The target is inorganic diphosphatase from Poribacteria bacterium.

Target sequence: MNLLEVPIGRHAPGVINVVIEIPRGSKKRYQYNPQRHSFEVEYRFSISMPTEYGWIPETLSVDNEPLDAMVITKHLMQPGYVCEVRPIGTLKRKDKDHKVICVALNDDKCRHIQDTSDLDAKMLKKMTNFFEPYFELNGWLTVDETYELIRESYARYMANQKGAQNAVNNN

Starting minibinder sequence: GLKLKTAESDKLLKERKKKVAEVKKAIKEAGGNAKFEYIANAQEEFVEQMLKSKTTSQSENSLRGMIEKLEKVLKELQ

Structure prediction before any mutation:
């Protein structure tokens, strides 16, 4: 199965899929190779990944890559696991490589979490500390702003897919 | 499918490595600083690995942002 073709989810943006690429606790930077159907270690982080981490399928940001997501859950996952999630906000970066913050849909410990203000200070600090030595952070999007980001990125993806199909047909 | 690095990405990575060295020298001359040492060491580890790879997951904009982070450290040490 080509993990690049996983659907975004039938209840987007409120319930979406994330394909896990880098499990919580990993210092290894896994990167999906669709030709080999594998996750391959490209390099290692200085500190462990604080959450489950992956991409939101069927999205395209302005940099021509899928939106990335951090998934808060008690469950440990493996590269390639498709996780149903609820977006709860977005960690903004000055370079525009924003990270959508999600909770796993089927994790009872996350049921009460509605937005990033519901996260404890230690979790917030872990997430921001992961990026801080490399990037300038630029605040947070609300849940509603996050939904708009996801909708825009889905629309961009769908328009890109239609344009690519039209080019193939015209050739 | 890993994306090959462009010439511009390689240039930015080399500039970043040079900036890390400048920051580390400035920290030593200022008598040390644990926060800035952490930033410089983390950036060094990352750039060294990225230079060895034929591919990159980082955009040119992100690489420029990492350089800007290091330039801010230099300004604060002056």

All structures and changes in binding described here are computational predictions, not measurements.

## Mutant 1: T56V

As a variant of the starting design, T56V is predicted to be a stronger binder. The replacement exchanges a hydroxyl for a methyl group in a binder loop, and both side chains only graze the target's E42. Elsewhere, the binder's G1 gains a backbone hydrogen bond to target Q31, and its K69 a salt bridge to target E136. The benefit may therefore be indirect, arising from how the binder settles. This mutant becomes the incumbent, the design on which further replacements are made.

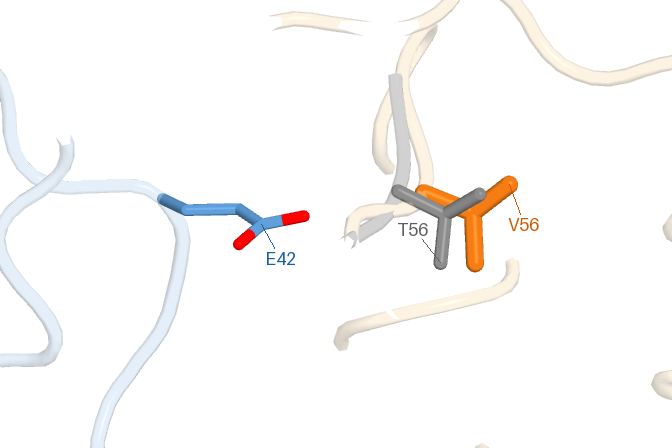
T56V beside target E42, with the old side chain in gray, the new one in orange and the target residue in blue. Dashes in these pictures mark polar contacts in a single prediction; the discussion ignores those that don't recur across predictions.

## Mutant 2: G1M and A42I

The mutant carrying G1M and A42I is predicted to bind far worse, and no reliable bound arrangement emerges. In the incumbent, the backbone of binder G1 bonds to target Q31, while A42, in the binder's second helix, rests against target P133 and Y134. Both replacements add bulk, but their effects cannot be separated here. Neither is kept.

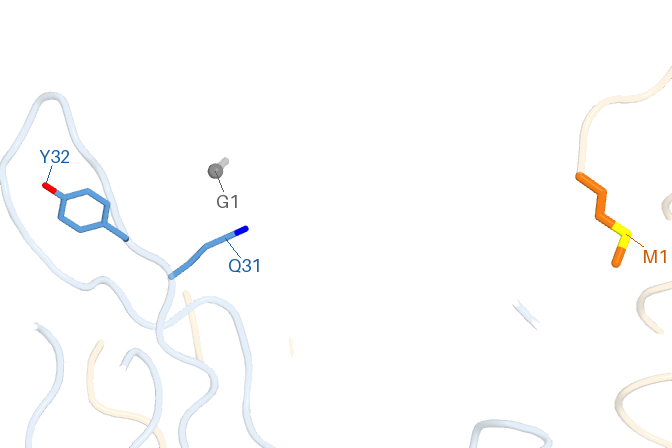
G1M superimposed on the incumbent's pose, near target Q31 and Y32.

## Mutant 3: V56A

With V56A in place, predicted binding falls sharply. Alanine, like valine, only brushes target E42, and it also skims target Q31, while the binder's S57 gains contact with target Y43. These contacts do not explain the loss. A branched side chain may help to shape the loop, and valine stays.

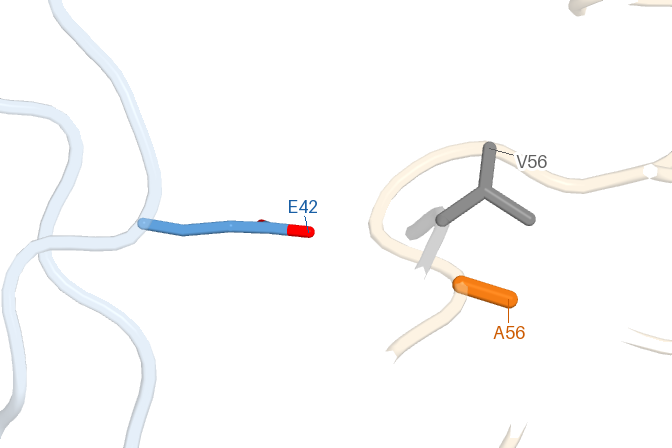
V56A beside target E42.

## Mutant 4: S62N

Relative to the incumbent, S62N is modelled as a weaker binder. Serine, in the binder's third helix, forms a hydrogen bond to target D95, and the longer asparagine reaches target D97 as well. Binder L2 and K72 gain some packing, but G1 loses its bond to target Q31. Accommodating the amide may shift the binder enough to outweigh the added contacts, so serine is retained.

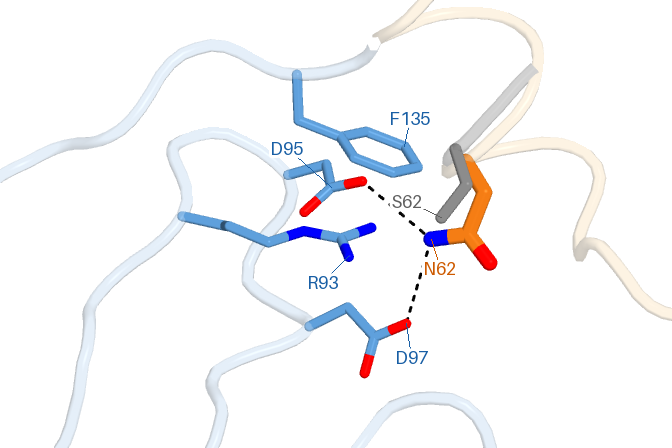
S62N among target R93, D95, D97 and F135.

## Mutant 5: K69Q

The K69Q mutant is expected to bind much less well. This lysine in the third helix forms salt bridges with target E132 and E136 and lies against both, as well as P133 and Y134. Glutamine preserves only the hydrogen bond to the E132 backbone, and the bond from binder G1 to target Q31 also disappears. Losing charge and packing together probably accounts for the decline. The incumbent stands.

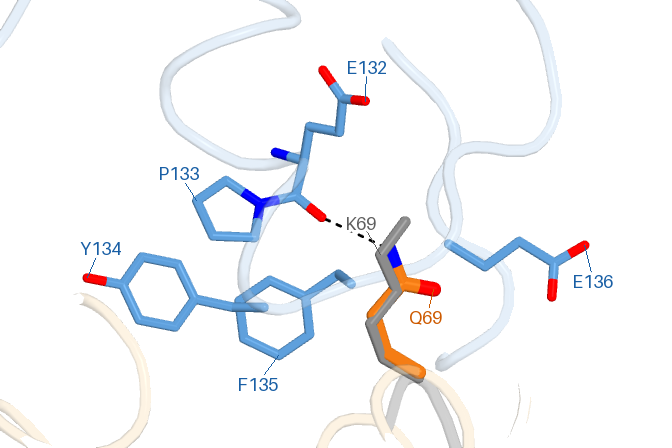
K69Q beside target residues E132 to E136.

## Mutant 6: K3T and Y38L

With K3T and Y38L in place, computed binding drops steeply. Near the binder's N-terminus, threonine gives up the lysine's salt bridge to target E65. In the second helix, leucine fails to hold the tyrosine's contact with target P133. Binder M50 now meets target E42, but A42 and K69 lose contact with target P133, and F46 with target Y134. This patch appears to loosen, although neither replacement can be blamed individually. Both are discarded.

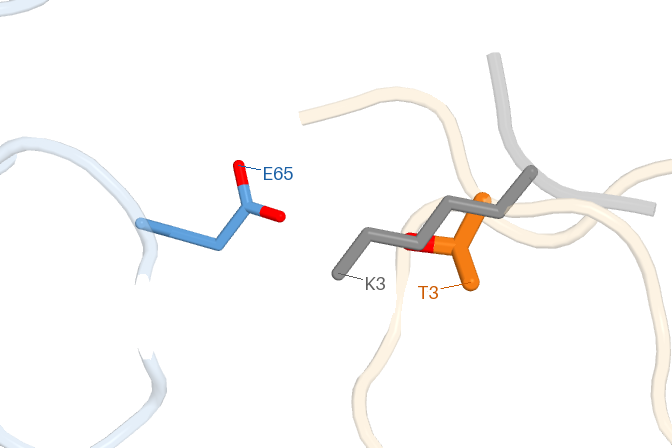
K3T beside target E65.

## Mutant 7: Q49D and K72R

The variant combining Q49D and K72R is predicted to be a far weaker binder, and it cannot be placed reliably on the target. In the incumbent's second helix, Q49 lies against target Y43 and bonds to the backbone of target R44. In its third, K72 pairs with target E136. Arginine conserves the charge, whereas aspartate is shorter than glutamine and brings negative charge toward an acid-rich site. Q49D is thus the likelier cause, though it is not isolated. Neither is adopted.

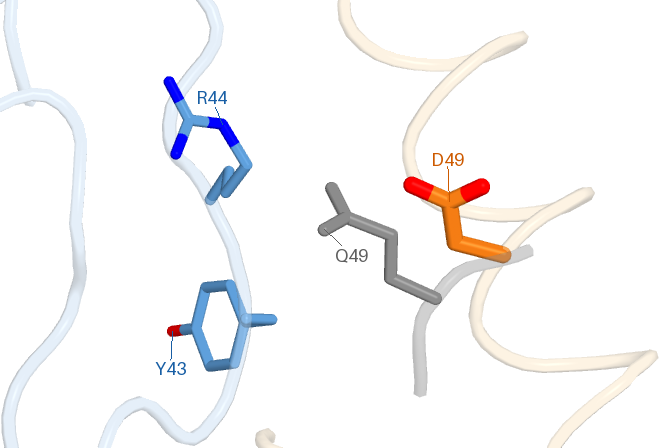
Q49D beside target Y43 and R44.

## Mutant 8: A42I and S62A

The mutant with A42I and S62A binds far worse in the prediction, which leaves its position on the target uncertain. Alanine removes the hydroxyl that bonds to target D95, and isoleucine enlarges the side chain facing target P133 and Y134. The resemblance to mutant 2 casts suspicion on A42I without clearing S62A. The incumbent is unchanged.

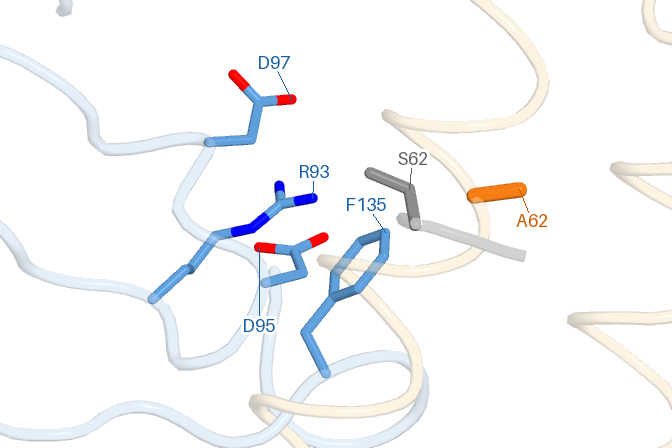
S62A superimposed on the incumbent's pose, near target R93, D95, D97 and F135.

## Mutant 9: A42I

With A42I alone, modelled binding falls sharply. Isoleucine retains the alanine's contacts with target P133 and Y134 and extends to target S46 and I47, but binder Y38 comes away from P133. The branched side chain plausibly acts as a wedge where alanine lets the helix sit close. This replacement could by itself account for the losses in mutants 2 and 8, and alanine is kept.

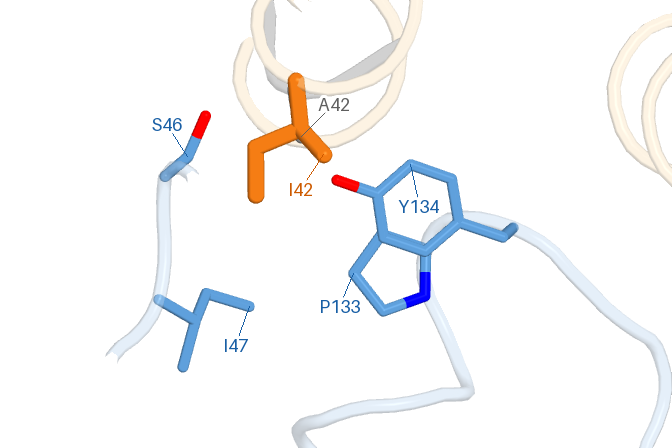
A42I among target S46, I47, P133 and Y134.

## Mutant 10: A42L and K69D

Compared with the incumbent, the mutant bearing A42L and K69D is computed to be a much weaker binder, with no dependable bound structure. Leucine may crowd target P133 and Y134, as isoleucine seems to. Aspartate puts a negative charge where lysine pairs with target E132 and E136, which should be repulsive. Either could suffice, and neither is carried forward.

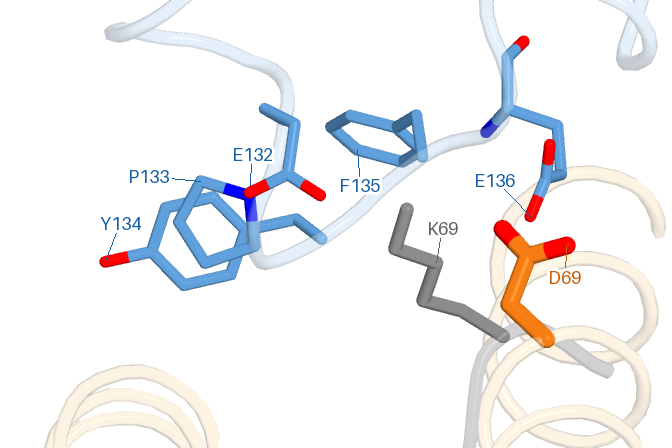
K69D superimposed on the incumbent's pose, beside target residues E132 to E136.

## Mutant 11: L2K

The L2K mutant is predicted to bind about as well as the incumbent. In the binder's N-terminal loop, leucine touches target Q31 and N33, whereas lysine touches Q31 and E42. The backbones of binder G1 and S57 lose their hydrogen bonds to target Q31 and E42, respectively. This region appears to tolerate some rearrangement, but without a gain, leucine remains.

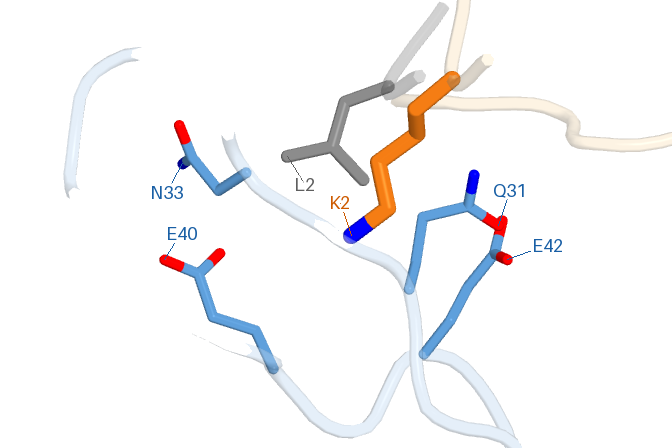
L2K near target Q31, N33, E40 and E42.

## Mutant 12: G1M and K69L

With G1M and K69L in place, predicted binding stays roughly level. Methionine keeps the backbone bond to target Q31, adds one to E21, and nestles against the target's L4, Y32 and W55. Leucine surrenders the lysine's polar contacts with target E132 and E136 but lies against target Y134 and F135. Meanwhile, binder L2 forms a backbone bond with target Y32, and binder S53 replaces S57 in bonding to target E42. The replacements may offset each other or may each be neutral. The incumbent is retained.

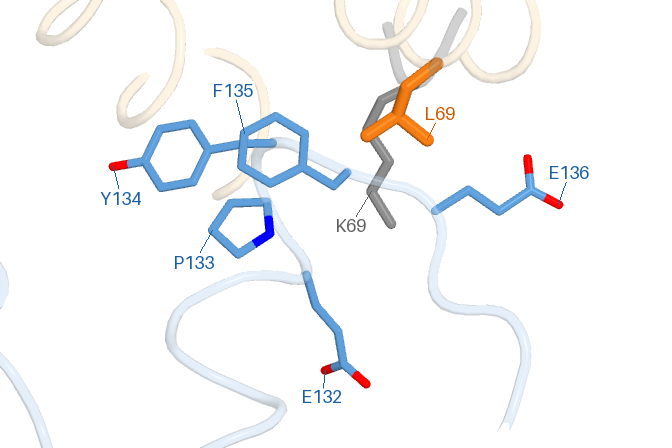
K69L beside target residues E132 to E136.

## Mutant 13: D10N and F46N

As a variant of the incumbent, the design with D10N and F46N is predicted to be a stronger binder. Position 10, in the first helix, makes no lasting contact with the target before or after. In the second helix, N46 keeps the phenylalanine's contact with target Y134 but not with Y43. Binder S57 gains a hydrogen bond to target R29, and binder K72 now rests against target E136.

Removing a bulky ring may let the binder seat better, and removing a negative charge may suit an acidic site even from a distance. The credit cannot be divided between them. Both replacements join T56V in the new incumbent.

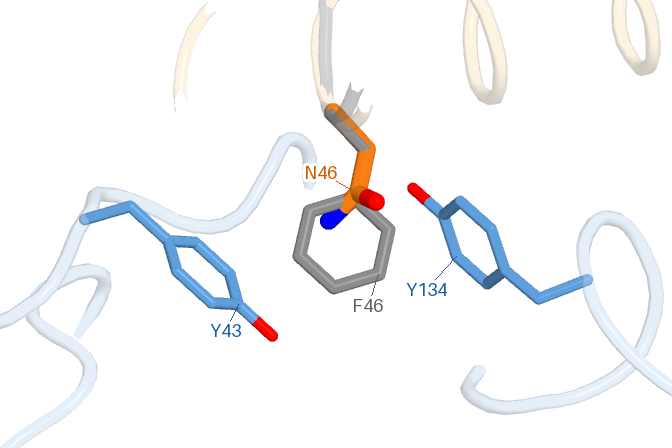
F46N beside target Y43 and Y134.

## Mutant 14: V56A and K69S

The mutant with V56A and K69S is expected to bind worse than the new incumbent. Alanine again makes only glancing contact with target Q31 and E42, while binder S57 gains packing against target R29. Serine loses the lysine's bonds to target E132 and E136 and scarcely reaches P133 and Y134. Because V56A is already unfavorable alone in mutant 3, the cost of K69S remains uncertain. Both are set aside.

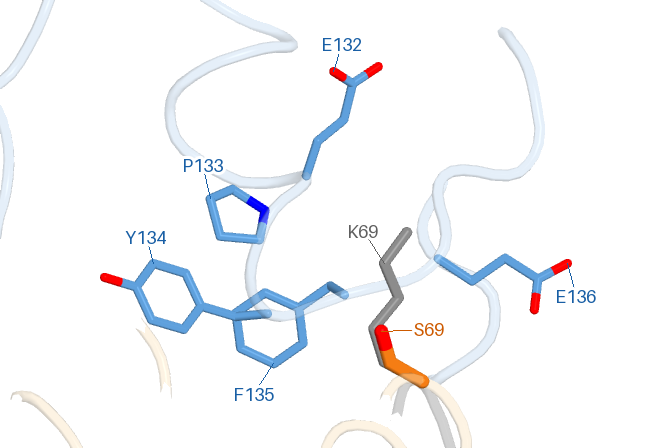
K69S beside target residues E132 to E136.

## Mutant 15: K69L

With only K69L introduced, computed binding holds about steady. The salt bridges to target E132 and E136 and the bond to the E132 backbone disappear, as does the packing of binder K72 against E136. Leucine nevertheless maintains contact with the rings of target Y134 and F135. Set against K69Q, this suggests that the charge is dispensable provided that a hydrophobic side chain covers this aromatic patch. Leucine offers no advantage, so lysine stays.

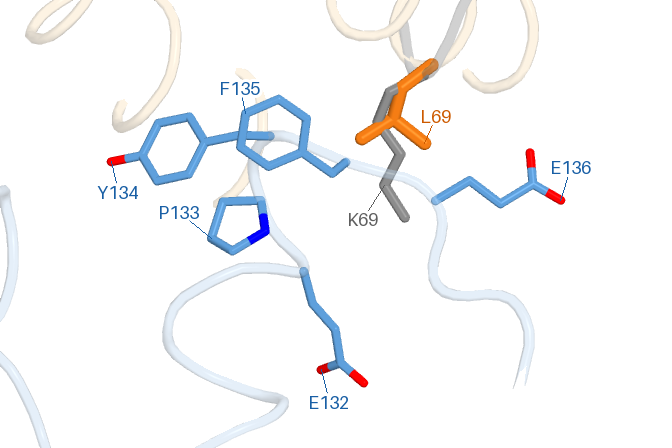
K69L near target E132, P133, Y134, F135 and E136.

## Mutant 16: T55K

As a variant of the incumbent, T55K is modelled as a roughly equally effective binder. The loop threonine's hydrogen bond to target Q31 gives way to a marginal contact with target E42, and binder S57 loses its bond to target R29. New contacts may compensate: the binder's G1 backbone bonds to target E65, while its L2 and S57 lean on target E42 and Q31, respectively. Threonine is kept.

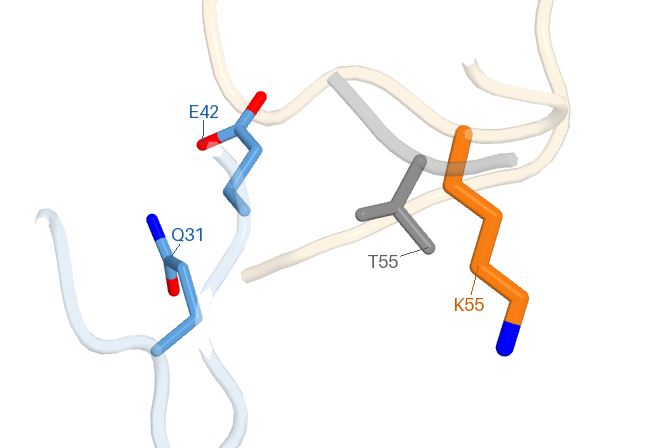
T55K near target Q31 and E42.

## The resulting design and the target's preferences

The best design overall is mutant 13, which carries D10N, F46N and T56V. It is predicted to bind far better than the starting design, through a confidently modelled interface.

Final sequence: GLKLKTAESNKLLKERKKKVAEVKKAIKEAGGNAKFEYIANAQEENVEQMLKSKTVSQSENSLRGMIEKLEKVLKELQ

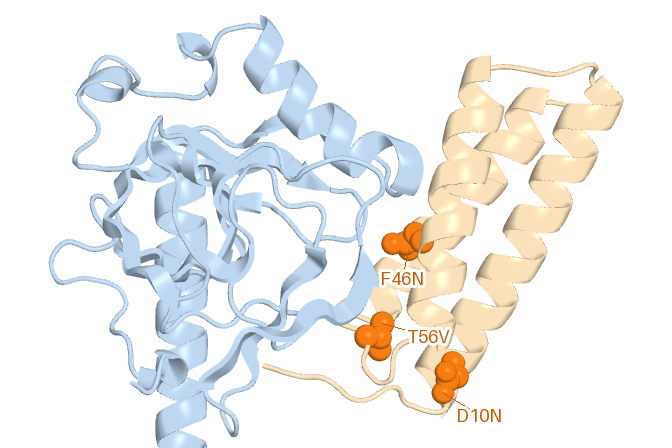
The final complex, with the target in pale blue, the binder in pale orange and the side chains from D10N, F46N and T56V as orange spheres.

The predictions favor a binder that fits closely over the target's P133, Y134 and F135. Binder Y38, I39, A42, Q43, N46, M66 and K69 cover this patch. Position 42 does best as a small alanine, and position 46 needs no aromatic ring, since asparagine is favored there, at least alongside D10N. Position 69 appears to need a substantial hydrocarbon segment, which lysine and leucine both supply.

Polar contacts surround this core. Binder E45 and Q49 bond to target S46 and R44, binder T55 to target Q31, and binder S57 to target R29 and E42. Binder N61 and S62 engage target D95, and binder K72 pairs with target E136. Serine is preferred to asparagine at position 62, and valine to threonine or alanine at position 56, despite its minimal contact. Loop positions 2 and 55 tolerate lysine.

The predictions disfavor bulk at position 42, alanine at 56, and polar side chains at 69 that abandon the aromatic patch. Less certainly, they also argue against disturbing binder K3, Y38 and Q49, which are altered only in paired replacements. On the whole, they favor side chains that preserve the fit of the helices over larger ones that merely reach more of the target.